# Changes to an antibody Fv against bleomycin resistance protein

The target is bacterial bleomycin resistance protein: MAIIPTVKCSAIARSIAFYTEVLDFEVRREWSDKTDPGFAWLIRAGDVLHLSSHSGDGVFGQAVVVEVTGIDALFETFLSRGLKTPASPDSPVHEGPLDQSWGTREFYVDDPDGNTLRFTQR

The starting Fv, with its heavy (H:) and light (L:) chains each numbered sequentially, is: VH: EVQLVQSGAEVKKPGASVKVSCKASGYTFTDYAMHWVRQAPGQGLEWIGYIFAKNGITTYRRKFQGRVTMTADTSTSTVYMELSSLRSEDTAVYYCARDDEDTFAFDYWGQGTLVTVSS VL: DVQVTQSPSSLSASVGDRVTITCRSSQSITVGDDMNFLSWYLHKPGKAPQLLIYEASNRASGVPDRFSGSGSGTDFTLTISSLQPEDFATYYCQQRLTKPYTFGQGTKVEIK

Here is the predicted structure of the unmutated complex.
Amino acid sequence: MAIIPTVKCSAIARSIAFYTEVLDFEVRREWSDKTDPGFAWLIRAGDVLHLSSHSGDGVFGQAVVVEVTGIDALFETFLSRGLKTPASPDSPVHEGPLDQSWGTREFYVDDPDGNTLRFTQR
Amino acid sequence: EVQLVQSGAEVKKPGASVKVSCKASGYTFTDYAMHWVRQAPGQGLEWIGYIFAKNGITTYRRKFQGRVTMTADTSTSTVYMELSSLRSEDTAVYYCARDDEDTFAFDYWGQGTLVTVSS
Amino acid sequence: DVQVTQSPSSLSASVGDRVTITCRSSQSITVGDDMNFLSWYLHKPGKAPQLLIYEASNRASGVPDRFSGSGSGTDFTLTISSLQPEDFATYYCQQRLTKPYTFGQGTKVEIK
């Protein structure tokens, strides 16, 4: 039994492409829409995330934690796939994995709609 | 009638590179990822990595990172896999395989390309 | 990495026999109740591998109904209900839940 986050998107096909092509998610095509408004099932490493472009399904700017291993190699892989990092001194954790004072190593990725995935290694 | 047709067998010396081609037909080439899998003599199947044909985005198994390069030519519907710094343990049959997102499986495979690395 | 291990490594059987091959993963490869990231392939020397079963239990197009798959979580089974002469081959399971995607070591089925 699991809690499944729903992440709001503005264009379902664009968001599916980003999550699957850059971030290692897989899409369950049988249960996922290709057109808006739509809903999609994404799977990564056994965990499920939903995308929704329906107007009533949440707000942009959501944060989701994604627990991973090998976080440094993973970040380099995302870069090789065209992940863009903001050049901002206000958010160095977007520029690559950093050790956090609470004991994890993390980097953040913003999706096309401004939601943030927090890749976290314990 | 999906078909994946690979280039012919290669014999190489240690330290050289090999480039294997996989020409696809019978489906929309840019809609699918192409994977590469190899089988060394007397061994099982080993996944190498994949390329999305649409945009050339790749993922490689860690042991091959730095030695493998995959490219796609959409004008000829052909994927290439290049493996450099060859060693004797790279002797294997190399297969391309189409990834089907509806089944989470490799539904069509090329005929295989034998690469022999001998000193 | 998720390892998948097959049993047995080889077997001999007669035409008409029921054959069972197991695949065990080092962690669950089932998502929710029924998304099983497990496939089975048949491989004969000199030929391309052939997809037999996807999502643990679904026959691929053109695969005879004597082939069936079952299981979930960490334990999966391929069954050949009545072995035919063309079924002698090596069979591989594969997990596709997490990268790197991994294959079992293979089960060689020999017809006596």

All structures and changes in binding described here are computed predictions, not measurements.

## Trial 1: H:Phe52 to Tyr and L:Arg96 to Lys

H:Phe52 in CDR-H2 rests against Glu21 on a target helix, and L:Arg96 in CDR-L3 forms a salt bridge with Glu26 in a target loop. With Tyr and Lys in their places, predicted affinity decreases sharply, and the starting design stays.

The variant has no reliable bound structure. The added hydroxyl may be hard to accommodate, or Lys may fail to reproduce the forked hydrogen bonding of Arg, but the two effects cannot be separated.

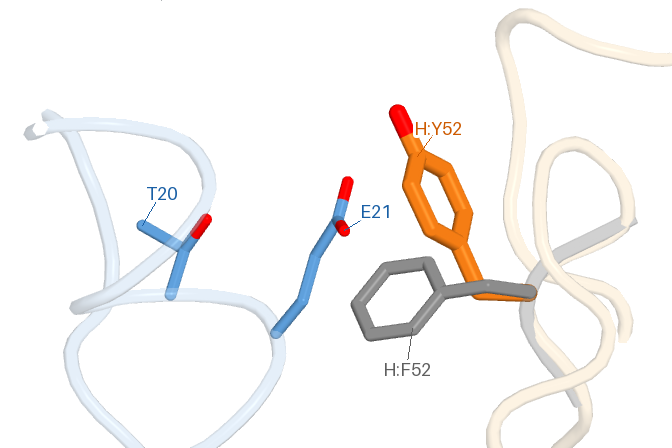
H:Phe52 to Tyr, overlaid on the earlier pose near target Thr20 and Glu21, with the old side chain gray, the new one orange and target residues blue. Each close-up shows one of several predicted models, with close polar atoms joined by dashes; the discussion ignores those that don't recur across predictions.

## Trial 2: H:Lys54 to Tyr and H:Thr58 to Asp

Both changes lie in CDR-H2, where H:Lys54 makes a salt bridge with target Glu21 and H:Thr58 only grazes target Arg81. The Tyr and Asp variant is a far poorer predicted binder and is dropped.

Its contacts are uncertain. Tyr removes a positive charge and Asp adds a negative one, which together could make this loop less suited to Glu21.

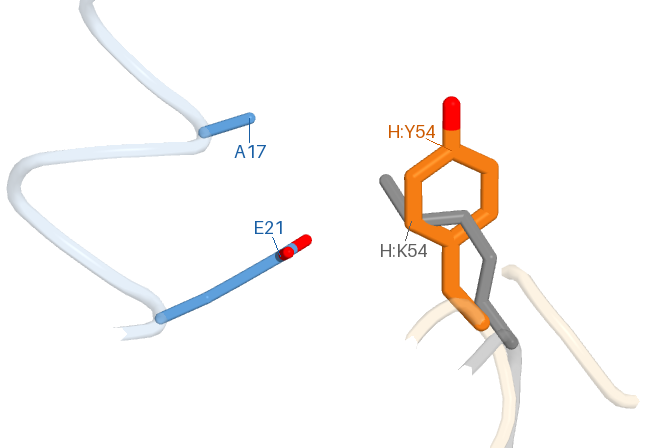
H:Lys54 to Tyr, placed on the earlier pose beside target Ala17 and Glu21.

## Trial 3: H:Glu101 to Asp

H:Glu101 in CDR-H3 lies against target Arg29, a loop residue, and pairs with its charge. Asp keeps the acid but is one methylene shorter. Predicted affinity decreases greatly, so Glu remains.

No dependable pose emerges. Reach is a likely issue, since a shorter side chain may be unable to maintain both the packing and the salt bridge.

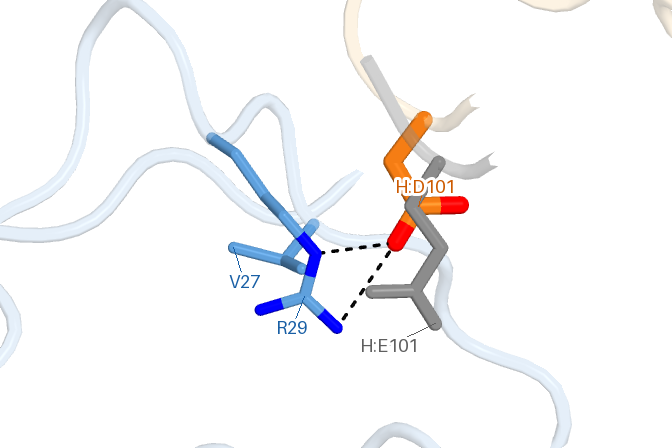
H:Glu101 to Asp, with target Val27 and Arg29.

## Trial 4: H:Lys54 to Tyr

Tyr now replaces H:Lys54, the salt-bridge partner of target Glu21, while H:Thr58 is left alone. The result is a much poorer predicted binder than the starting design.

This change is therefore enough to cause a large loss, although the effect of Asp in trial 2 remains unknown. The placement of Tyr is unclear, but its bulky, rigid ring may fit badly against the target helix.

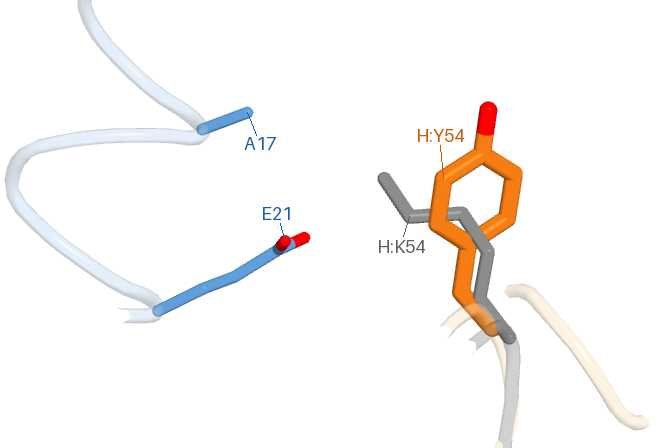
H:Lys54 to Tyr, superimposed on the earlier pose with target Ala17 and Glu21.

## Trial 5: L:Arg96 to His

His takes the place of L:Arg96, which pairs with target Glu26. A steep decrease in predicted affinity follows, and Arg is retained.

The complex cannot be modelled with confidence. His is shorter than Arg and mostly uncharged at neutral pH, so it probably cannot sustain the salt bridge.

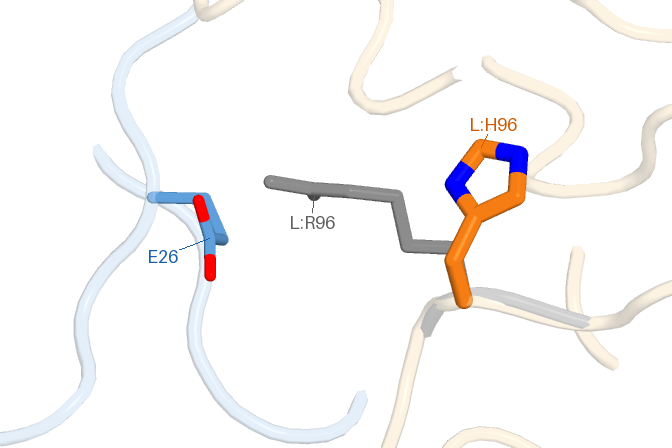
L:Arg96 to His, laid over the earlier pose next to target Glu26.

## Trial 6: H:Phe104 to Arg

The ring of H:Phe104 in CDR-H3 sits against target loop residues Val27 and Arg28. Changing it to Arg gives a far poorer predicted binder, which is set aside.

The new contacts cannot be assigned reliably. Plausibly, the change removes a flat packing surface while bringing a positive charge toward target Arg28.

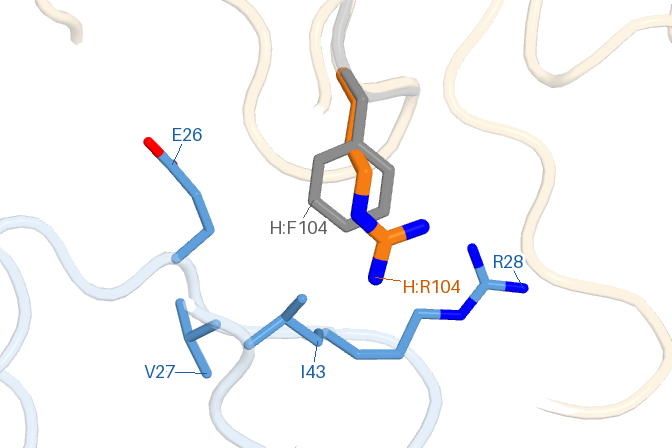
H:Phe104 to Arg, overlaid on the earlier pose among target Glu26, Val27, Arg28 and Ile43.

## Trial 7: H:Thr59 to Ser and L:Glu55 to Arg

H:Thr59 in CDR-H2 hydrogen bonds to Arg81 on a target helix, and L:Glu55 in CDR-L2 makes a salt bridge with target Arg28. When they become Ser and Arg, predicted affinity decreases sharply. Neither change is kept.

There is no trustworthy structure to inspect. Ser preserves a hydroxyl, whereas Arg would face a like charge, so the charge reversal is the stronger suspect, though this trial does not isolate it.

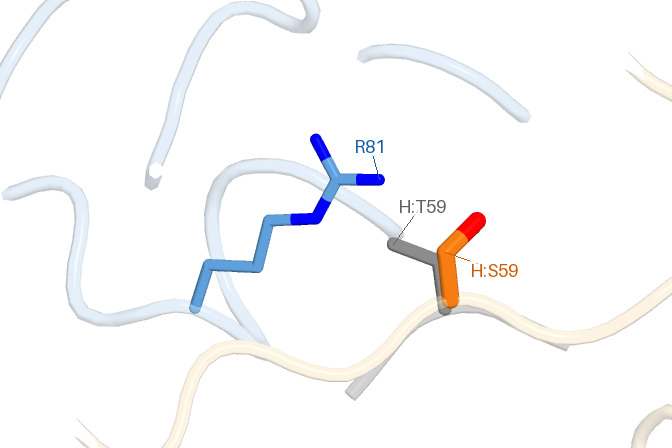
H:Thr59 to Ser, set on the earlier pose beside target Arg81.

## Trial 8: L:Glu55 to Asp

Here L:Glu55 is shortened to Asp, keeping the negative charge that pairs with target Arg28. The variant is a much poorer predicted binder, and the starting design is still the best design so far.

Its binding geometry is unresolved. As at H:Glu101, charge alone seems insufficient, and the carboxylate may need the full length of Glu to meet its partner.

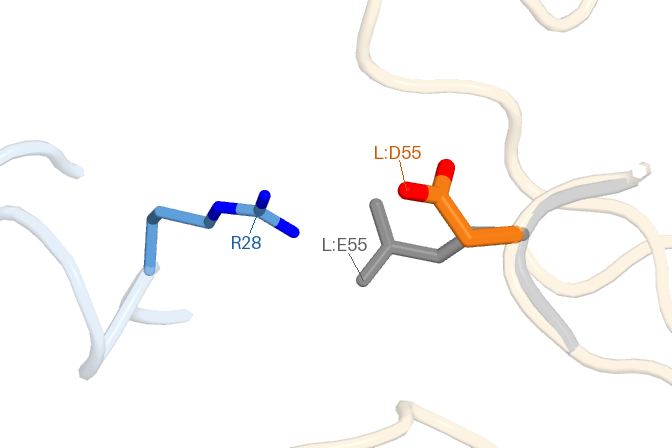
L:Glu55 to Asp, superimposed on the earlier pose with target Arg28.

## Trial 9: H:Glu101 to Arg

This change reverses the charge of H:Glu101, which packs and pairs with target Arg29. Predicted affinity decreases by a wide margin, so Glu stays.

No convincing pose is found. The likely cause is that attraction to Arg29 turns into repulsion. Together with trial 3, this suggests that both charge and length matter here.

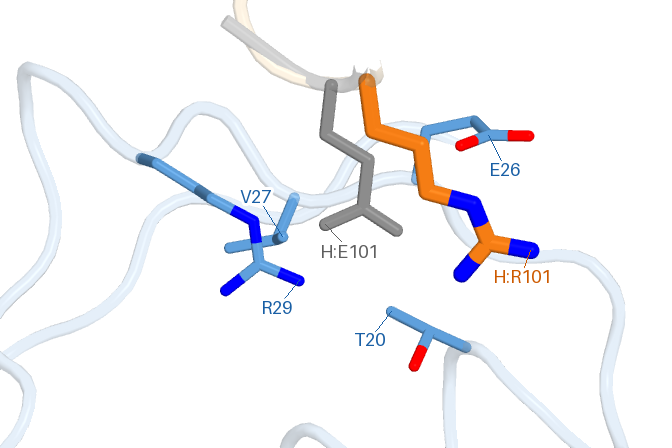
H:Glu101 to Arg, with target Thr20, Glu26, Val27 and Arg29.

## Trial 10: H:Lys54 to Asn

H:Lys54, with its salt bridge to target Glu21, is exchanged for the shorter, neutral Asn. Predicted affinity increases, and this variant becomes the best design so far.

H:Asn54 makes a hydrogen bond to Glu21, so a positive charge is not essential at this position. A compact amide may engage the acid with less flexibility to lose than Lys. The comparison also points to shape, more than lost charge, as the trouble with Tyr.

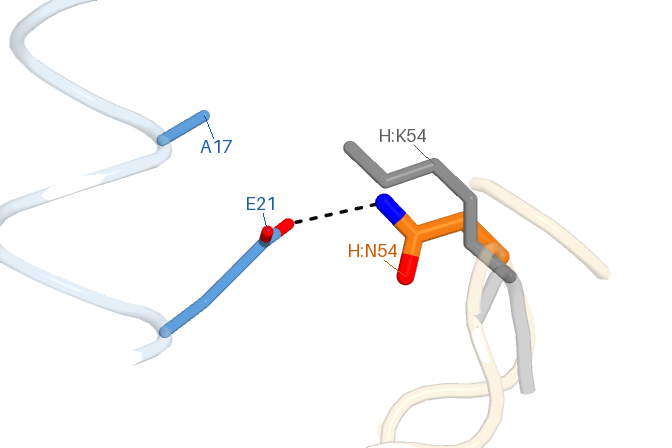
H:Lys54 to Asn, beside target Ala17 and Glu21.

## Trial 11: L:Met35 to Phe

In the design carrying H:Asn54, L:Met35 of CDR-L1 nestles against target Trp31 in a loop and Trp41 and Ile43 in a strand. Phe at this site makes a far poorer predicted binder and is not retained.

The variant cannot be placed reliably. Both side chains are hydrophobic, but flexible Met can probably follow this uneven surface in a way that a broad ring cannot.

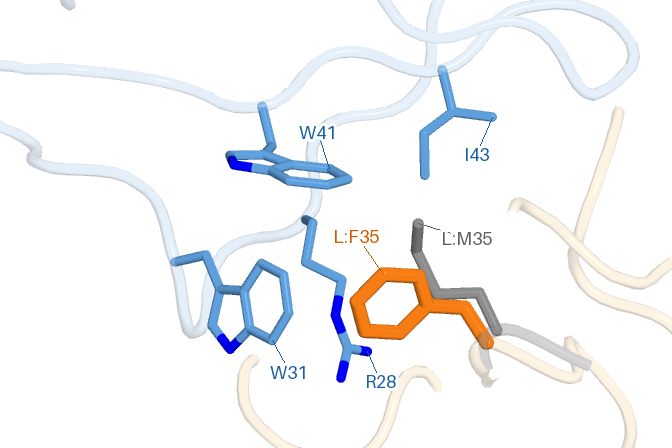
L:Met35 to Phe, among target Arg28, Trp31, Trp41 and Ile43.

## Trial 12: H:Asp102 to Ser

H:Asp102 in CDR-H3 makes only glancing contact with target Arg28, Arg29 and Glu30. On changing it to Ser, predicted affinity decreases greatly, and Asp is kept.

The new pose is uncertain, and the old contacts do not explain so large a loss. Asp might support the shape of CDR-H3 or offer longer-range attraction to the two target arginines.

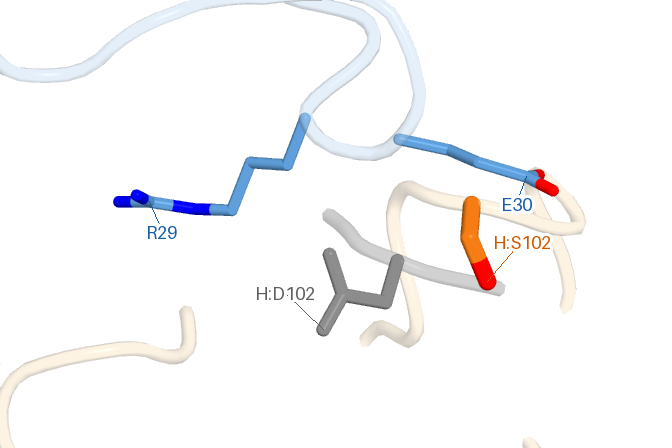
H:Asp102 to Ser, near target Arg29 and Glu30.

## Trial 13: H:Phe52 to Asn

The H:Phe52 ring, which leans on target Glu21, gives way to a small polar amide. This variant is a much poorer predicted binder than the best design so far and is discarded.

No clear binding mode is predicted. Although Glu21 ends in a charge, its methylene groups offer a nonpolar surface, which Asn may cover poorly.

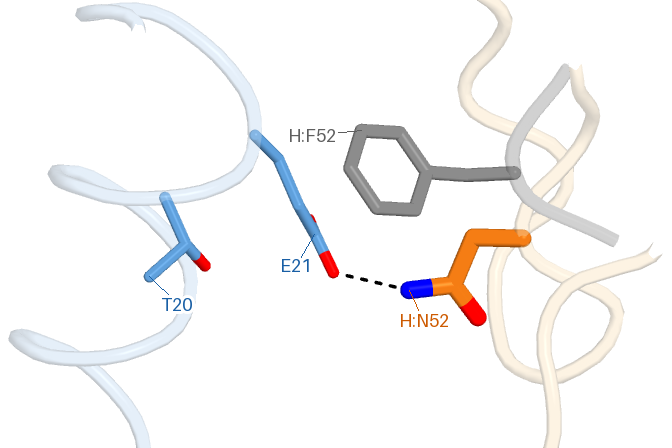
H:Phe52 to Asn, with target Thr20 and Glu21.

## Trial 14: L:Leu97 to Arg

L:Leu97 in CDR-L3 covers Ala45 and Gly46 in a target loop. Substituting Arg brings a large decrease in predicted affinity, so Leu remains.

Where Arg would settle is unclear. Ala and Gly offer close packing but no countercharge, which probably suits Leu better than a long, charged side chain.

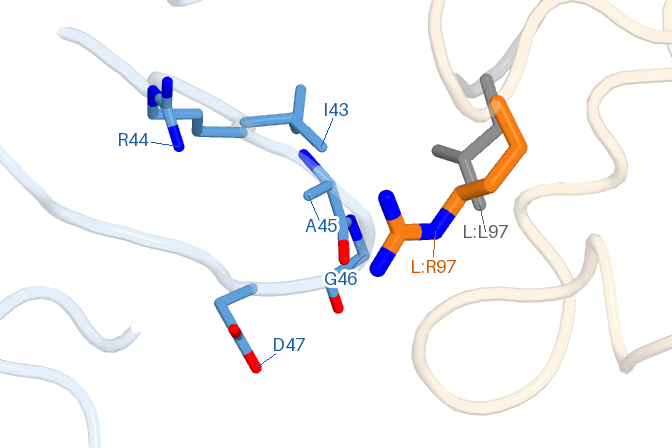
L:Leu97 to Arg, laid over the earlier pose along target Ile43, Arg44, Ala45, Gly46 and Asp47.

## Trial 15: H:Phe52 to Leu

H:Phe52, still packed against target Glu21, is changed to the smaller, aliphatic Leu. The variant is a better predicted binder, and Leu joins H:Asn54 in the best design so far.

H:Leu52 also packs against Glu21, while H:Asn54 loses its hydrogen bond to that residue, so the contacts alone do not explain the gain. Leu may fit the helix more comfortably while staying nonpolar. That reading agrees with the loss for Asn and, less directly, with the paired Tyr change in trial 1.

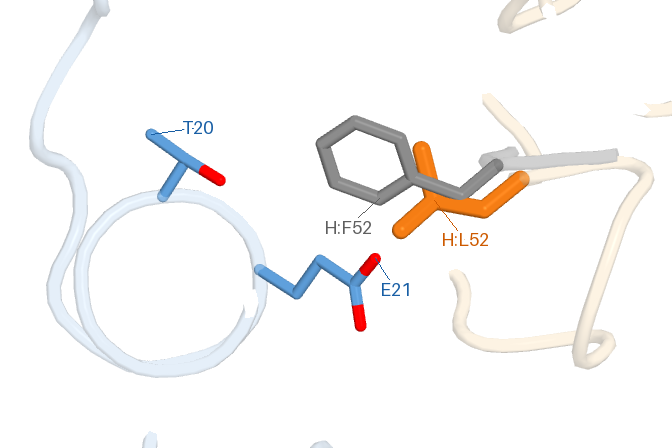
H:Phe52 to Leu, next to target Thr20 and Glu21.

## Trial 16: H:Asn54 to Lys and L:Gly32 to Val

H:Asn54 now only brushes target Glu21, and L:Gly32 in CDR-L1 has no persistent target contact. With Lys restored at the first site and Val placed at the second, predicted affinity increases. Both changes are carried forward.

H:Lys54 again forms a salt bridge with Glu21. L:Val32 packs against target Trp31 and Trp41, while L:Met35 gives up its contact with Trp41. Val plausibly supplies nonpolar surface that Gly lacks, and Lys may reach Glu21 more easily than Asn now that H:Leu52 is present. Neither change is tested alone in this background, so the gain belongs to the pair.

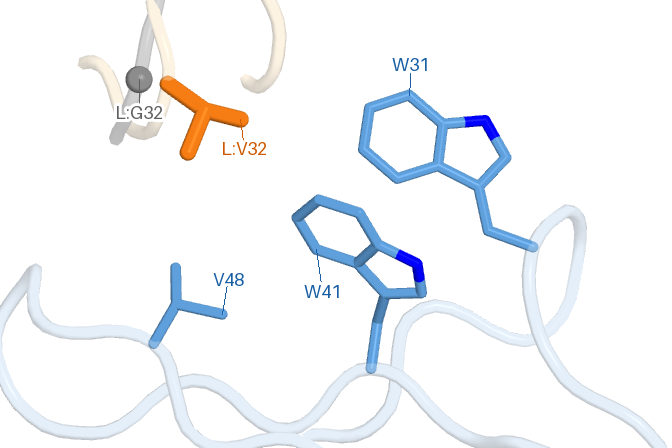
L:Gly32 to Val, with target Trp31, Trp41 and Val48.

## Trial 17: H:Phe104 to Thr

In the best design so far, H:Phe104 lies against target Arg28. Replacing it with the small, polar Thr yields a far poorer predicted binder, and Phe is kept.

H:Thr104 makes no lasting contact with the target, and the light chain's contacts shift. L:Met35 regains target Trp41 and L:Lys99 gains a salt bridge with target Glu26, but L:Thr98 loses target Ala45 and L:Glu55 comes near the like charge of target Glu30. Taken with the Arg variant, this suggests that the position needs a broad, uncharged surface against Arg28.

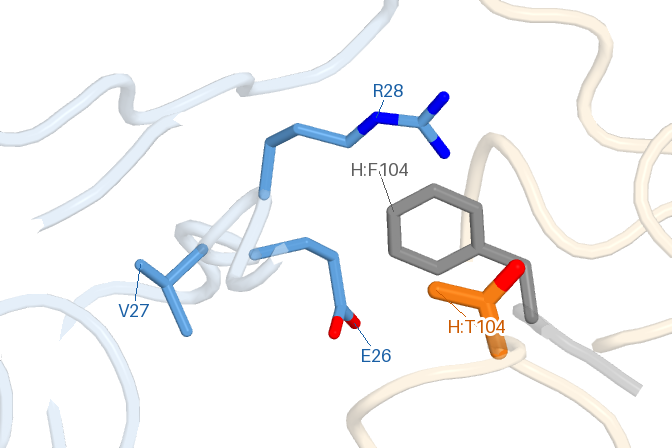
H:Phe104 to Thr, beside target Glu26, Val27 and Arg28.

## The final design: H:Phe52 to Leu and L:Gly32 to Val

The best design overall comes from trial 16: VH: EVQLVQSGAEVKKPGASVKVSCKASGYTFTDYAMHWVRQAPGQGLEWIGYILAKNGITTYRRKFQGRVTMTADTSTSTVYMELSSLRSEDTAVYYCARDDEDTFAFDYWGQGTLVTVSS VL: DVQVTQSPSSLSASVGDRVTITCRSSQSITVVDDMNFLSWYLHKPGKAPQLLIYEASNRASGVPDRFSGSGSGTDFTLTISSLQPEDFATYYCQQRLTKPYTFGQGTKVEIK

It is a far better predicted binder than the starting Fv, and its interface is modelled with confidence. Because H:Lys54 is restored, only H:Leu52 and L:Val32 differ from the start.

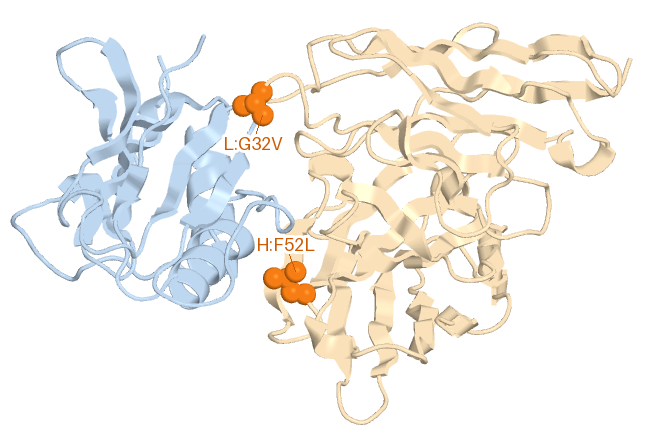
The whole final complex, with the target pale blue, the binder pale orange, and H:Leu52 and L:Val32 as orange spheres.

## What this target wants from a binder

Along the target loop from Asp24 to Arg29, the predictions favor opposite charges on long side chains. H:Glu101 meets Arg29, L:Glu55 meets Arg28, and L:Arg96 meets Glu26. L:Lys99 and L:Tyr101, both untested, add a salt bridge to Asp24 and a hydrogen bond to Glu26. The ring of H:Phe104 is favored against Arg28, and H:Asp102 is worth keeping despite its faint contacts.

At target Glu21, the preference is for nonpolar packing, best supplied by H:Leu52, beside a slim hydrogen bond donor. H:Asn54 is favored alongside H:Phe52, while the final combination uses H:Lys54. H:Asn55 also bonds to Glu21, and H:Ile57 and H:Thr59 engage target Arg81.

Over target Trp31, Trp41, Ile43, Ala45 and Gly46, the favored design presents mainly nonpolar side chains: L:Val31, L:Val32, L:Met35, L:Phe37 and L:Leu97.

The predictions argue against shortening or reversing the charged side chains that face target Glu26, Arg28 and Arg29. They also disfavor aromatic rings in place of H:Lys54 or L:Met35, and polar or charged replacements for H:Leu52, H:Phe104 or L:Leu97.